# Interface substitutions in an antibody against chicken cadherin-13

The target is a cadherin domain from chicken (Gallus gallus) cadherin-13. Its site combines loops with strand surface and a helical segment, and the binder is an antibody Fv, numbered sequentially along each chain.

Target: KEGPYVGHVMEGSPTGTTVMRMTAFDADDPSTDNALLRYNILKQTPTKPSPNMFYIDPEKGDIVTVVSPVLLDRETMETPKYELVIEAKDMGGHDVGLTGTATATILIDDKNDHPPEF

Starting design: VH: QVQLQESGPGLVKPSETLSVTCTVSGGSISSGILAWGWIRQPPGKGLEWIGSIFNFGLTYYNPSLKSRVTISVDTSKNQFSLKLSSVTAADTAVYYCARFKLAGLDGDDLDDDDDIEHWGQGTLVTVSS VL: DIQMTQSPSTLSASVGDSVTITCRASQSISYFLAWYQQKPGKAPKLLIYKASELESGVPSRFSGSGSGTEFTLTISSLQPDDFATYYCQQEDFSSMTFGQGTKLEIK

Folding the sequences together gives this model.
């Protein structure tokens, strides 16, 4: 089954375009306060054209693009997708260190496949 | 309600550094995913982008100005600032600060804020002996 | 760098006319194009984003269209309040560029 964390962004999108929001715990763990979680990108695959194509808001888990629209170009990509390993850490001092990791898959959509919707 | 106000020196001598500060009220400069920037307009002329700073720490500059420009943020004062070094008469302009409207997910706003674009009123800076 | 070429530089029209302003990008920018209105002594005001989306509070007589490299702003049923200068802008806030502007003069 595809992971629950799949996002889309159209190629050529402006810097700062929101791709998706990560939610580390889907509301079923009463001991987890999402306001206390800090999100971080541990790894991006592939690393081209830049190893840092995305940024995650450490408080809200919003993933956004950080590169020029020129670099979001499907024709220069071997596969038009990225996989991000996302860490969510509890700032309340849990020493286990594994509050959650997940893979977010980001698909780079063709600008001709999806005209603007109203 | 978010408001932006520029404050600047009015007059700067050639070869010196022009400095303008944008004070943000009615909202936090550091929360959410936001882009802030500087645009200038010489009297009677068009708009020229100077640079942008994203609250995730990346700063981008107009290549024609990059060697002379620095944009910085002071979160404790809720301000961002522009410094432009080695000015000449060509740098005489109205300087605007702005919070830009960022593109959302295909018309879906994952943040619950209605982020509209905001501009300051502009401040004229004249470069003259 | 993406250059935005805007035409015409000046446009004269009468109240009630429909006018069209064009903007050409030197390379494709998909639909990431904004239109601004600027009145004398005022900051620019966003009218249209993503080529065709009307900003809140903007009258429906303003419309935008286009994608790729060619874009238009159309003002239907021109009103006296529409006297202003109009700019297009490609929406990459890491490398913004504006058109040179079109001054719309009411006859």
């Amino acid at each position: 089954k595809e992971g629950p964390y799949v996002g889309h962004v159209m190629e050529g999108s402006p810097t700062g375009t929101t791709v998706m929001r990560m939610t580390a715990f889907d509301a079923d763990d009463p001991s987890t306060d999402n306001a206390l979680l800090r999100y971080n990108i541990l790894k991006q695959t592939p690393t081209k054209p830049s190893p840092n194509m995305f940024y995650i808001d450490p408080e809200k888990g919003d993933i956004v693009t950080v590169v020029s629209p020129v670099l979001l170009d499907r024709e220069t990509m071997e596969t038009p997708k990225y996989e991000l390993v996302i860490e969510a850490k509890d700032m309340g001092g849990h020493d286990v260190g594994l509050t959650g990791t997940a893979t977010a898959t980001i698909l780079i959509d063709d600008k001709n496949d999806h005209p603007p919707e109203f | 309600q978010v408001q932006l106000q520029e404050s600047g020196p009015g007059l700067v001598k050639p070869s010196e550094t022009l400095s303008v500060t944008c004070t943000v009220s009615g909202g936090s400069i550091s929360s959410g995913i936001l882009a802030w920037g500087w645009i200038r307009q010489p009297p009677g002329k068009g708009l020229e982008w100077i640079g942008s700073i994203f609250n995730f720490g990346l700063t981008y500059y107009n290549p024609s100005l990059k060697s002379r420009v620095t944009i910085s943020v002071d979160t404790s004062k809720n301000q961002f600032s522009l410094k432009l070094s080695s000015v000449t008469a060509a740098d005489t302009a109205v300087y605007y600060c702005a919070r830009f409207k960022l593109a959302g997910l295909d018309g879906d706003d994952l943040d619950d804020d209605d982020d509209i674009e905001h501009w300051g009123q502009g401040t004229l800076v004249t470069v003259s002996s | 760098d993406i250059q935005m070429t805007q035409s015409p530089s000046t446009l004269s029209a009468s109240v009630g006319d429909s006018v069209t302003i064009t903007c050409r990008a030197s390379q494709s920018i998909s639909y990431f194009l904004a239109w601004y209105q600027q009145k004398p002594g005022k900051a620019p005001k966003l009218l249209i984003y993503k080529a065709s989306e009307l900003e809140s509070g903007v009258p429906s007589r303003f419309s935008g269209s286009g994608s790729g490299t060619e874009f238009t702003l159309t003002i239907s049923s021109l009103q006296p309040d529409d006297f202003a200068t109009y700019y297009c802008q490609q929406e990459d806030f890491s490398s913004m560029t504006f058109g040179q502007g079109t001054k719309l003069e009411i006859k």

All structures and outcomes here are computed, with binding changes reflecting how a prediction rates each interface rather than any measurement. Binder residues are marked VH or VL, and unmarked residues are the target's.

## Around the Thr15 loop

The first variant changes VH phenylalanine 54, which rests against Thr15, to threonine. Predicted affinity moves downward. No reliable pose emerges, so lost aromatic bulk is only a tentative explanation.

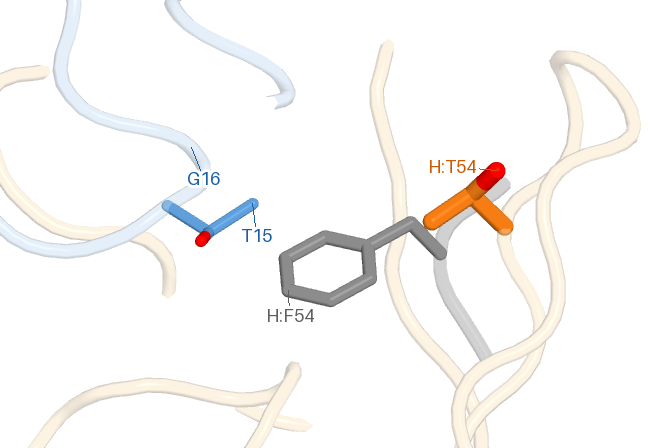
VH phenylalanine 54 to threonine near Thr15 and Gly16, with the old side chain gray, the new one orange and the target blue. In every panel, a dashed line is a polar contact in that particular model; the description keeps to bonds found in a majority of the models.

The next variant combines VH alanine 103 to leucine, VL serine 30 to aspartate and VL serine 95 to aspartate. VH Ala103 grazes Gly16 through Thr18, VL Ser30 grazes Met10 and Lys111, and VL Ser95 has no steady contact. The variant looks like a better binder in the prediction and is carried forward. VH Leu103 meets Pro14, VL Asp30 forms a salt bridge with Lys111, and VL Asp95 remains unengaged. The pose shifts, bringing VL Phe32 against Pro69 and VL Phe93 against Thr15, while CDR-H3 releases Thr18, Val19 and Lys60. Nonpolar packing and charge pairing may both contribute.

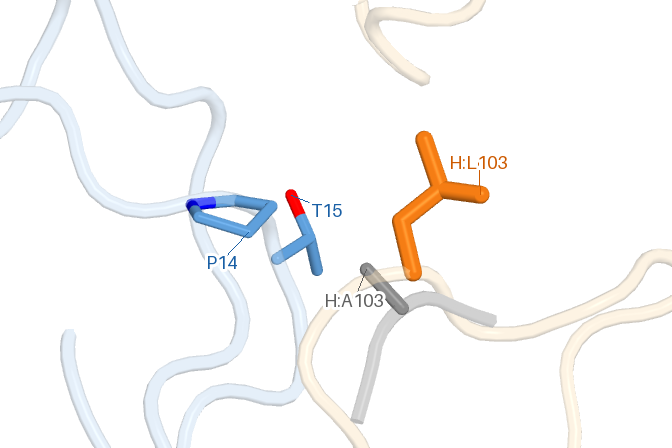
VH alanine 103 to leucine near Pro14 and Thr15, with the old binder laid onto the new pose.

## The Ser68 region and neighbouring strands

VH leucine 34 to serine is paired with VL serine 94 to proline. The leucine has no steady contact, and the serine now only brushes Ser68. The pair greatly improves predicted binding and is kept. VL Pro94 sits against Ser68, VH Ser34 stays unengaged, and VH Phe54 leaves Thr15. Proline may stiffen CDR-L3, but the contacts hardly explain so large a gain, and neither substitution is isolated.

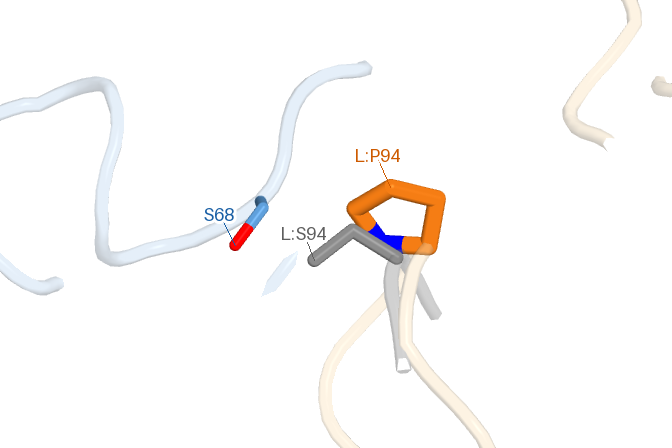
VL serine 94 to proline beside Ser68.

VL phenylalanine 32 to isoleucine comes with VL aspartate 92 to phenylalanine. VL Phe32 lies against Pro14 and Pro69, while VL Asp92 hydrogen-bonds to Ser68 and touches Pro69. Under these substitutions, modelled affinity falls sharply. VL Ile32 only skims Pro69 and Val70, VL Phe92 meets Ser68, Val70 and Leu71, and the shifted pose takes VH Ile33 off Tyr55 and Val64. The added nonpolar surface apparently cannot replace the proline packing and hydrogen bond.

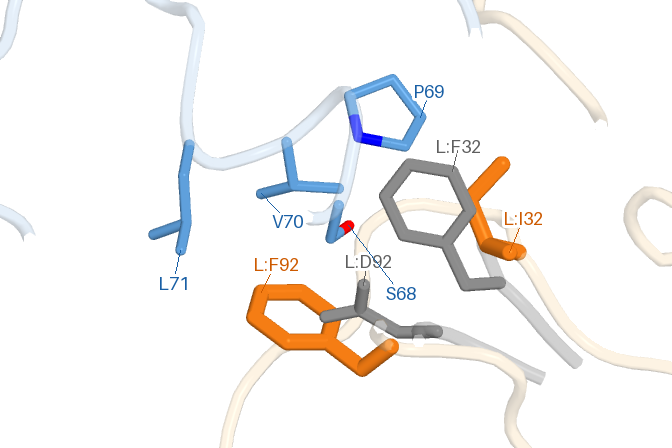
VL aspartate 92 to phenylalanine and VL phenylalanine 32 to isoleucine near Ser68, Pro69, Val70 and Leu71, with the old binder laid onto the new pose.

Another variant changes VH phenylalanine 56 to leucine and VL phenylalanine 93 to leucine. The former contacts Tyr55 and Val66, the latter Thr15. It looks like a much worse predicted binder than the best design so far. VH Leu56 makes no steady contact, and VL Leu93 trades Thr15 for a backbone hydrogen bond to Ser68. Leucine may lack the reach and flat face of the rings.

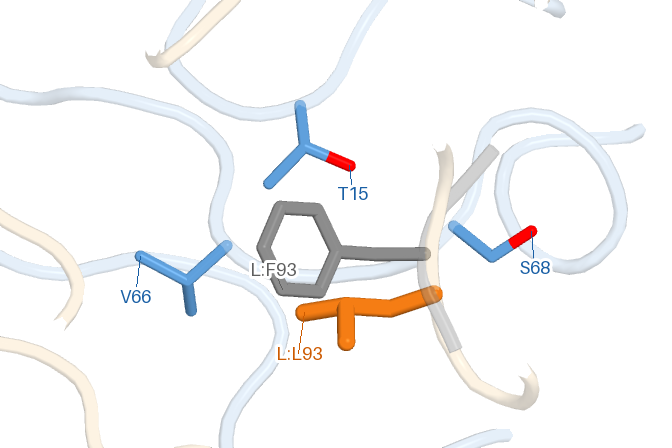
VL phenylalanine 93 to leucine near Thr15, Val66 and Ser68.

## CDR-L2

VL glutamate 53 to threonine replaces a residue without steady target contact. It leaves predicted binding about the same and is not adopted. Threonine is equally unengaged, so this charge probably matters little to the interface.

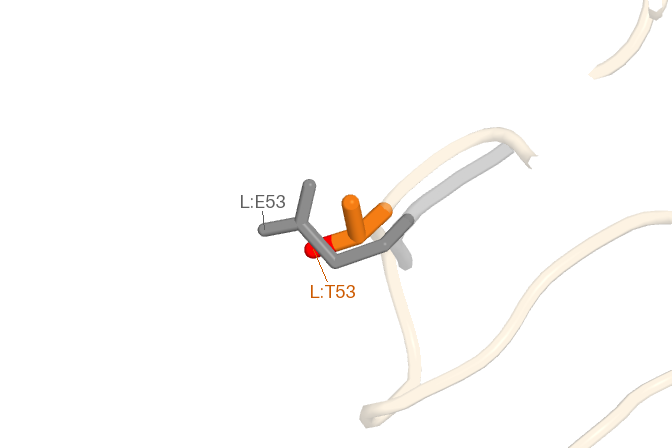
VL glutamate 53 to threonine, with no target residue close enough to draw.

## CDR-H2 and CDR-L3

VH phenylalanine 56 to leucine returns with VL phenylalanine 93 to asparagine, replacing the rings against Tyr55 and Val66 and against Thr15, respectively. Computed affinity drops steeply. No dependable pose is found, so contacts cannot explain the result, and the cost of losing each ring remains unresolved.

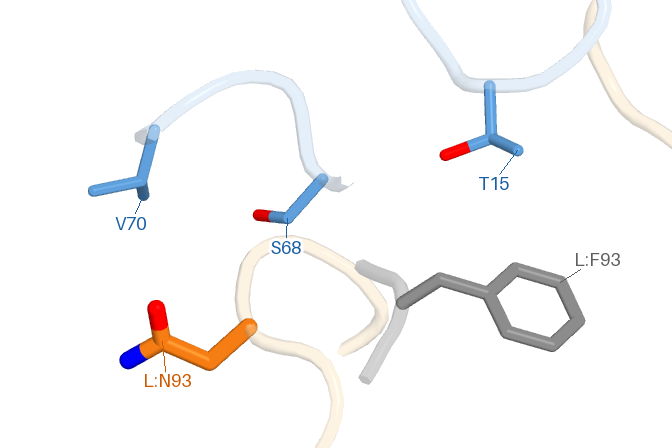
VL phenylalanine 93 to asparagine near Thr15, Ser68 and Val70, with the variant laid onto the earlier design's pose.

VH phenylalanine 56 to tyrosine accompanies VL proline 94 to tyrosine. The old residues contact Tyr55 and Val66, and Ser68, respectively. This variant is predicted to bind far worse. VH Tyr56 keeps Tyr55 but loses Val66, VL Tyr94 still meets Ser68, and VL Asp92 leaves Pro69. The hydroxyl at VH 56 may suit this nonpolar patch poorly, or the ring at VL 94 may be too bulky.

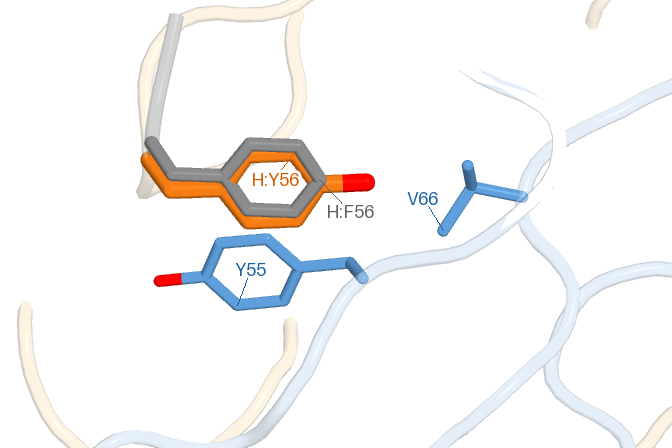
VH phenylalanine 56 to tyrosine beside Tyr55 and Val66.

## CDR-H3 and the Val66 backbone

VH leucine 105 to threonine alters a residue that now only grazes Thr15 and Gly16. It has little effect on predicted binding and is set aside. Threonine still brushes Gly16, suggesting that the leucine contributes little in this pose.

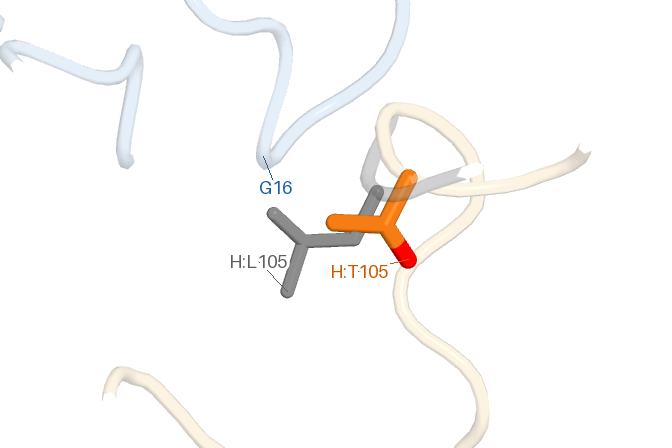
VH leucine 105 to threonine near Gly16.

The next variant combines VH glycine 32 to histidine, VH tyrosine 60 to threonine and VL tyrosine 31 to phenylalanine. VH Gly32 skims Asp57, VH Tyr60 hydrogen-bonds to the Val66 backbone, and VL Tyr31 skims Pro14. Modelled affinity stays about level, and the variant is not kept. VH His32 still brushes Asp57, while the other new residues make no steady contact. VH Ile33 loses Val64 and VH Phe54 regains Thr15. The hydrogen bond may be dispensable, or its loss may be offset.

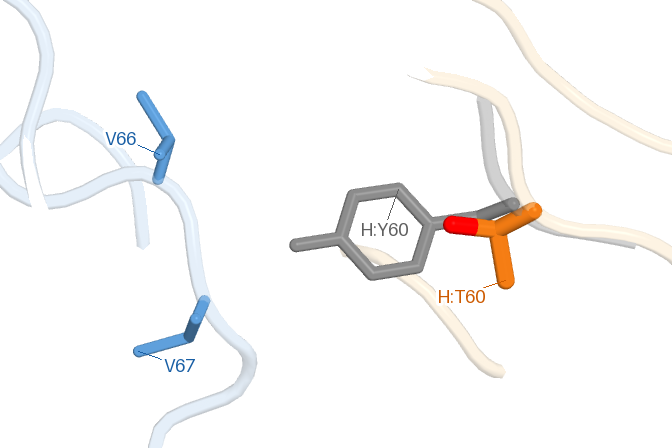
VH tyrosine 60 to threonine near Val66 and Val67.

## Between Thr15 and Ser68

VH phenylalanine 56 to leucine is next paired with VL proline 94 to glutamine, replacing the ring against Tyr55 and Val66 and the proline against Ser68. The variant looks like a far worse binder in the prediction. VH Leu56 again disengages, and VL Gln94 only grazes Ser68 and Leu71. The pose shifts, breaking the VH Tyr60 hydrogen bond and the VL Asp92 contact with Pro69. Repeated losses implicate VH Leu56, although it never appears alone.

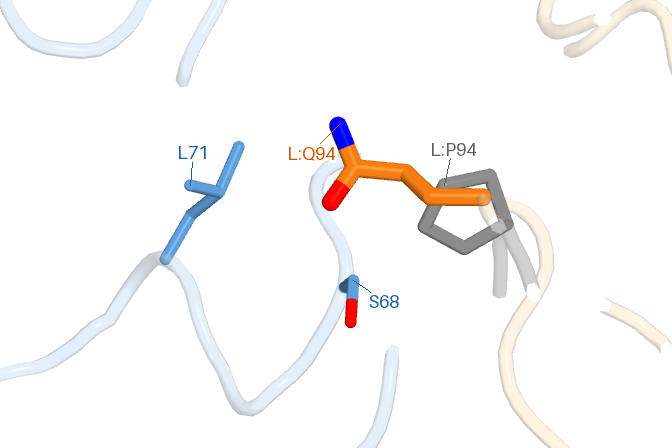
VL proline 94 to glutamine near Ser68 and Leu71.

VL proline 94 to leucine changes only the residue against Ser68. It improves predicted binding and is carried forward. Leucine reaches Thr15 and Val67, VH Phe54 returns to Thr15, and VL Asp92 shifts its packing from Pro69 to Ser68. A longer nonpolar side chain probably fills the space between the target's loops better than proline does.

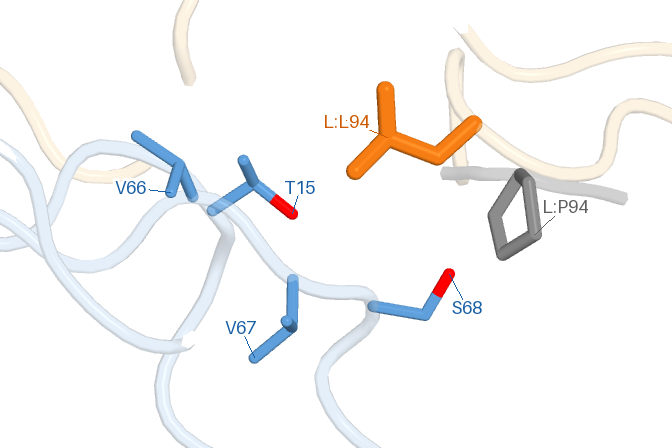
VL proline 94 to leucine among Thr15, Val66, Val67 and Ser68.

VH phenylalanine 54 to tyrosine joins VL phenylalanine 32 to alanine and VL phenylalanine 93 to leucine. VH Phe54 contacts Thr15 and Val66, VL Phe32 contacts Pro14 and Pro69, and VL Phe93 contacts Thr15. Under these substitutions, expected affinity falls sharply. The pose is too uncertain to interpret, though disrupted aromatic packing is a plausible cause.

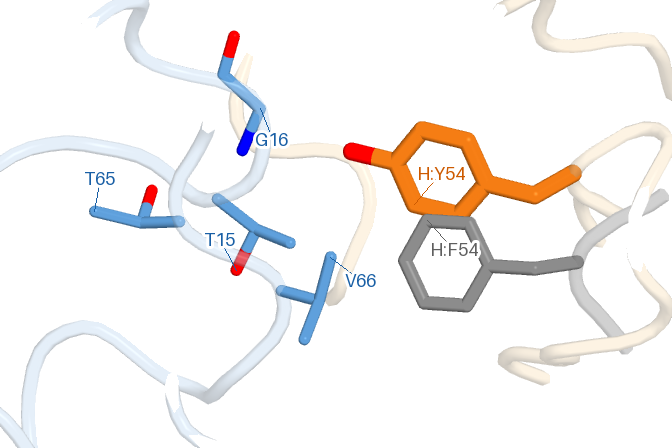
VH phenylalanine 54 to tyrosine near Thr15, Gly16, Thr65 and Val66.

VH isoleucine 33 to methionine comes with VH glycine 104 to serine and VL leucine 94 to isoleucine. VH Ile33 lies against Tyr55 and Val64, VH Gly104 shares a backbone-to-backbone hydrogen bond with Thr15, and VL Leu94 meets Thr15 and Val67. The variant is predicted to bind much worse. VH Met33 retains only Val64, VH Ser104 loses the hydrogen bond, VL Ile94 exchanges Thr15 for Ser68, and VH Leu103 leaves Pro14. Glycine may permit a close backbone approach that serine hinders, but any of the substitutions could be responsible.

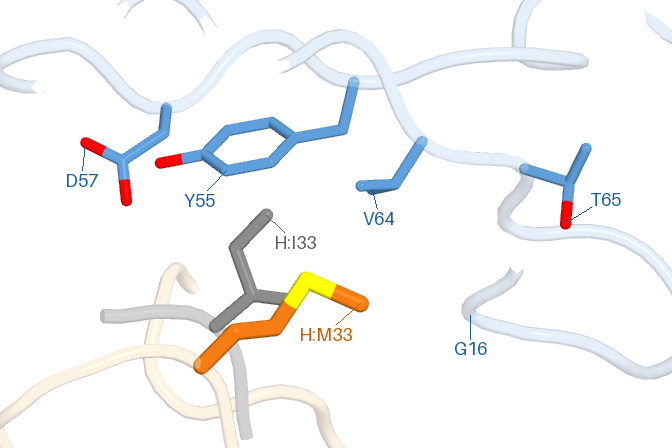
VH isoleucine 33 to methionine near Tyr55, Asp57 and Val64.

## What the target wants from a binder

The best design overall carries VH Ser34 and Leu103 with VL Asp30, Leu94 and Asp95. It is predicted to bind far better than the start, with a confidently modelled interface.

Final design: VH: QVQLQESGPGLVKPSETLSVTCTVSGGSISSGISAWGWIRQPPGKGLEWIGSIFNFGLTYYNPSLKSRVTISVDTSKNQFSLKLSSVTAADTAVYYCARFKLLGLDGDDLDDDDDIEHWGQGTLVTVSS VL: DIQMTQSPSTLSASVGDSVTITCRASQSIDYFLAWYQQKPGKAPKLLIYKASELESGVPSRFSGSGSGTEFTLTISSLQPDDFATYYCQQEDFLDMTFGQGTKLEIK

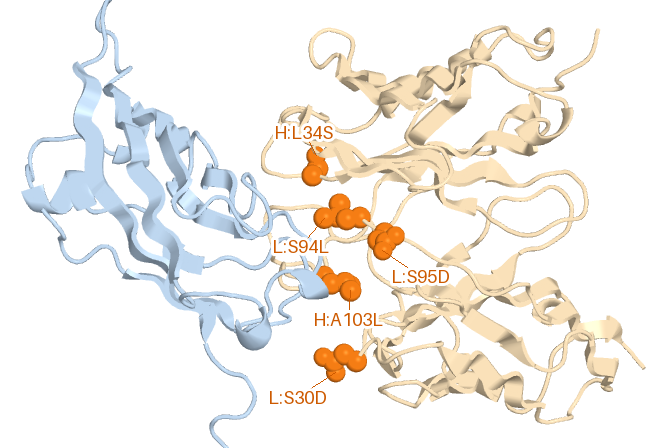
The final complex, with the target pale blue, the binder pale orange and side chains that differ from the start as orange spheres.

The predictions favor a largely nonpolar interface. VH Ile33, Phe54, Phe56 and Leu58 cover the surface around Tyr55, Val64 and Val66. VL Phe32 spans Pro14 and Pro69, VH Leu103 adds packing at Pro14, and VL Phe93 meets Thr15. The clearest isolated preferences are phenylalanine over threonine at VH 54 and leucine over proline at VL 94.

Favored polar contacts include VL Asp30 with Lys111, VL Asp92 with Ser68, and the VH Gly104 backbone with Thr15. VH 105 and VL 53 tolerate threonine. The predictions argue against replacing the contacting phenylalanines, even with tyrosine at VH 54 or 56, enlarging VH Gly104, or putting tyrosine, glutamine or isoleucine at VL 94, though most of this evidence comes from combined substitutions.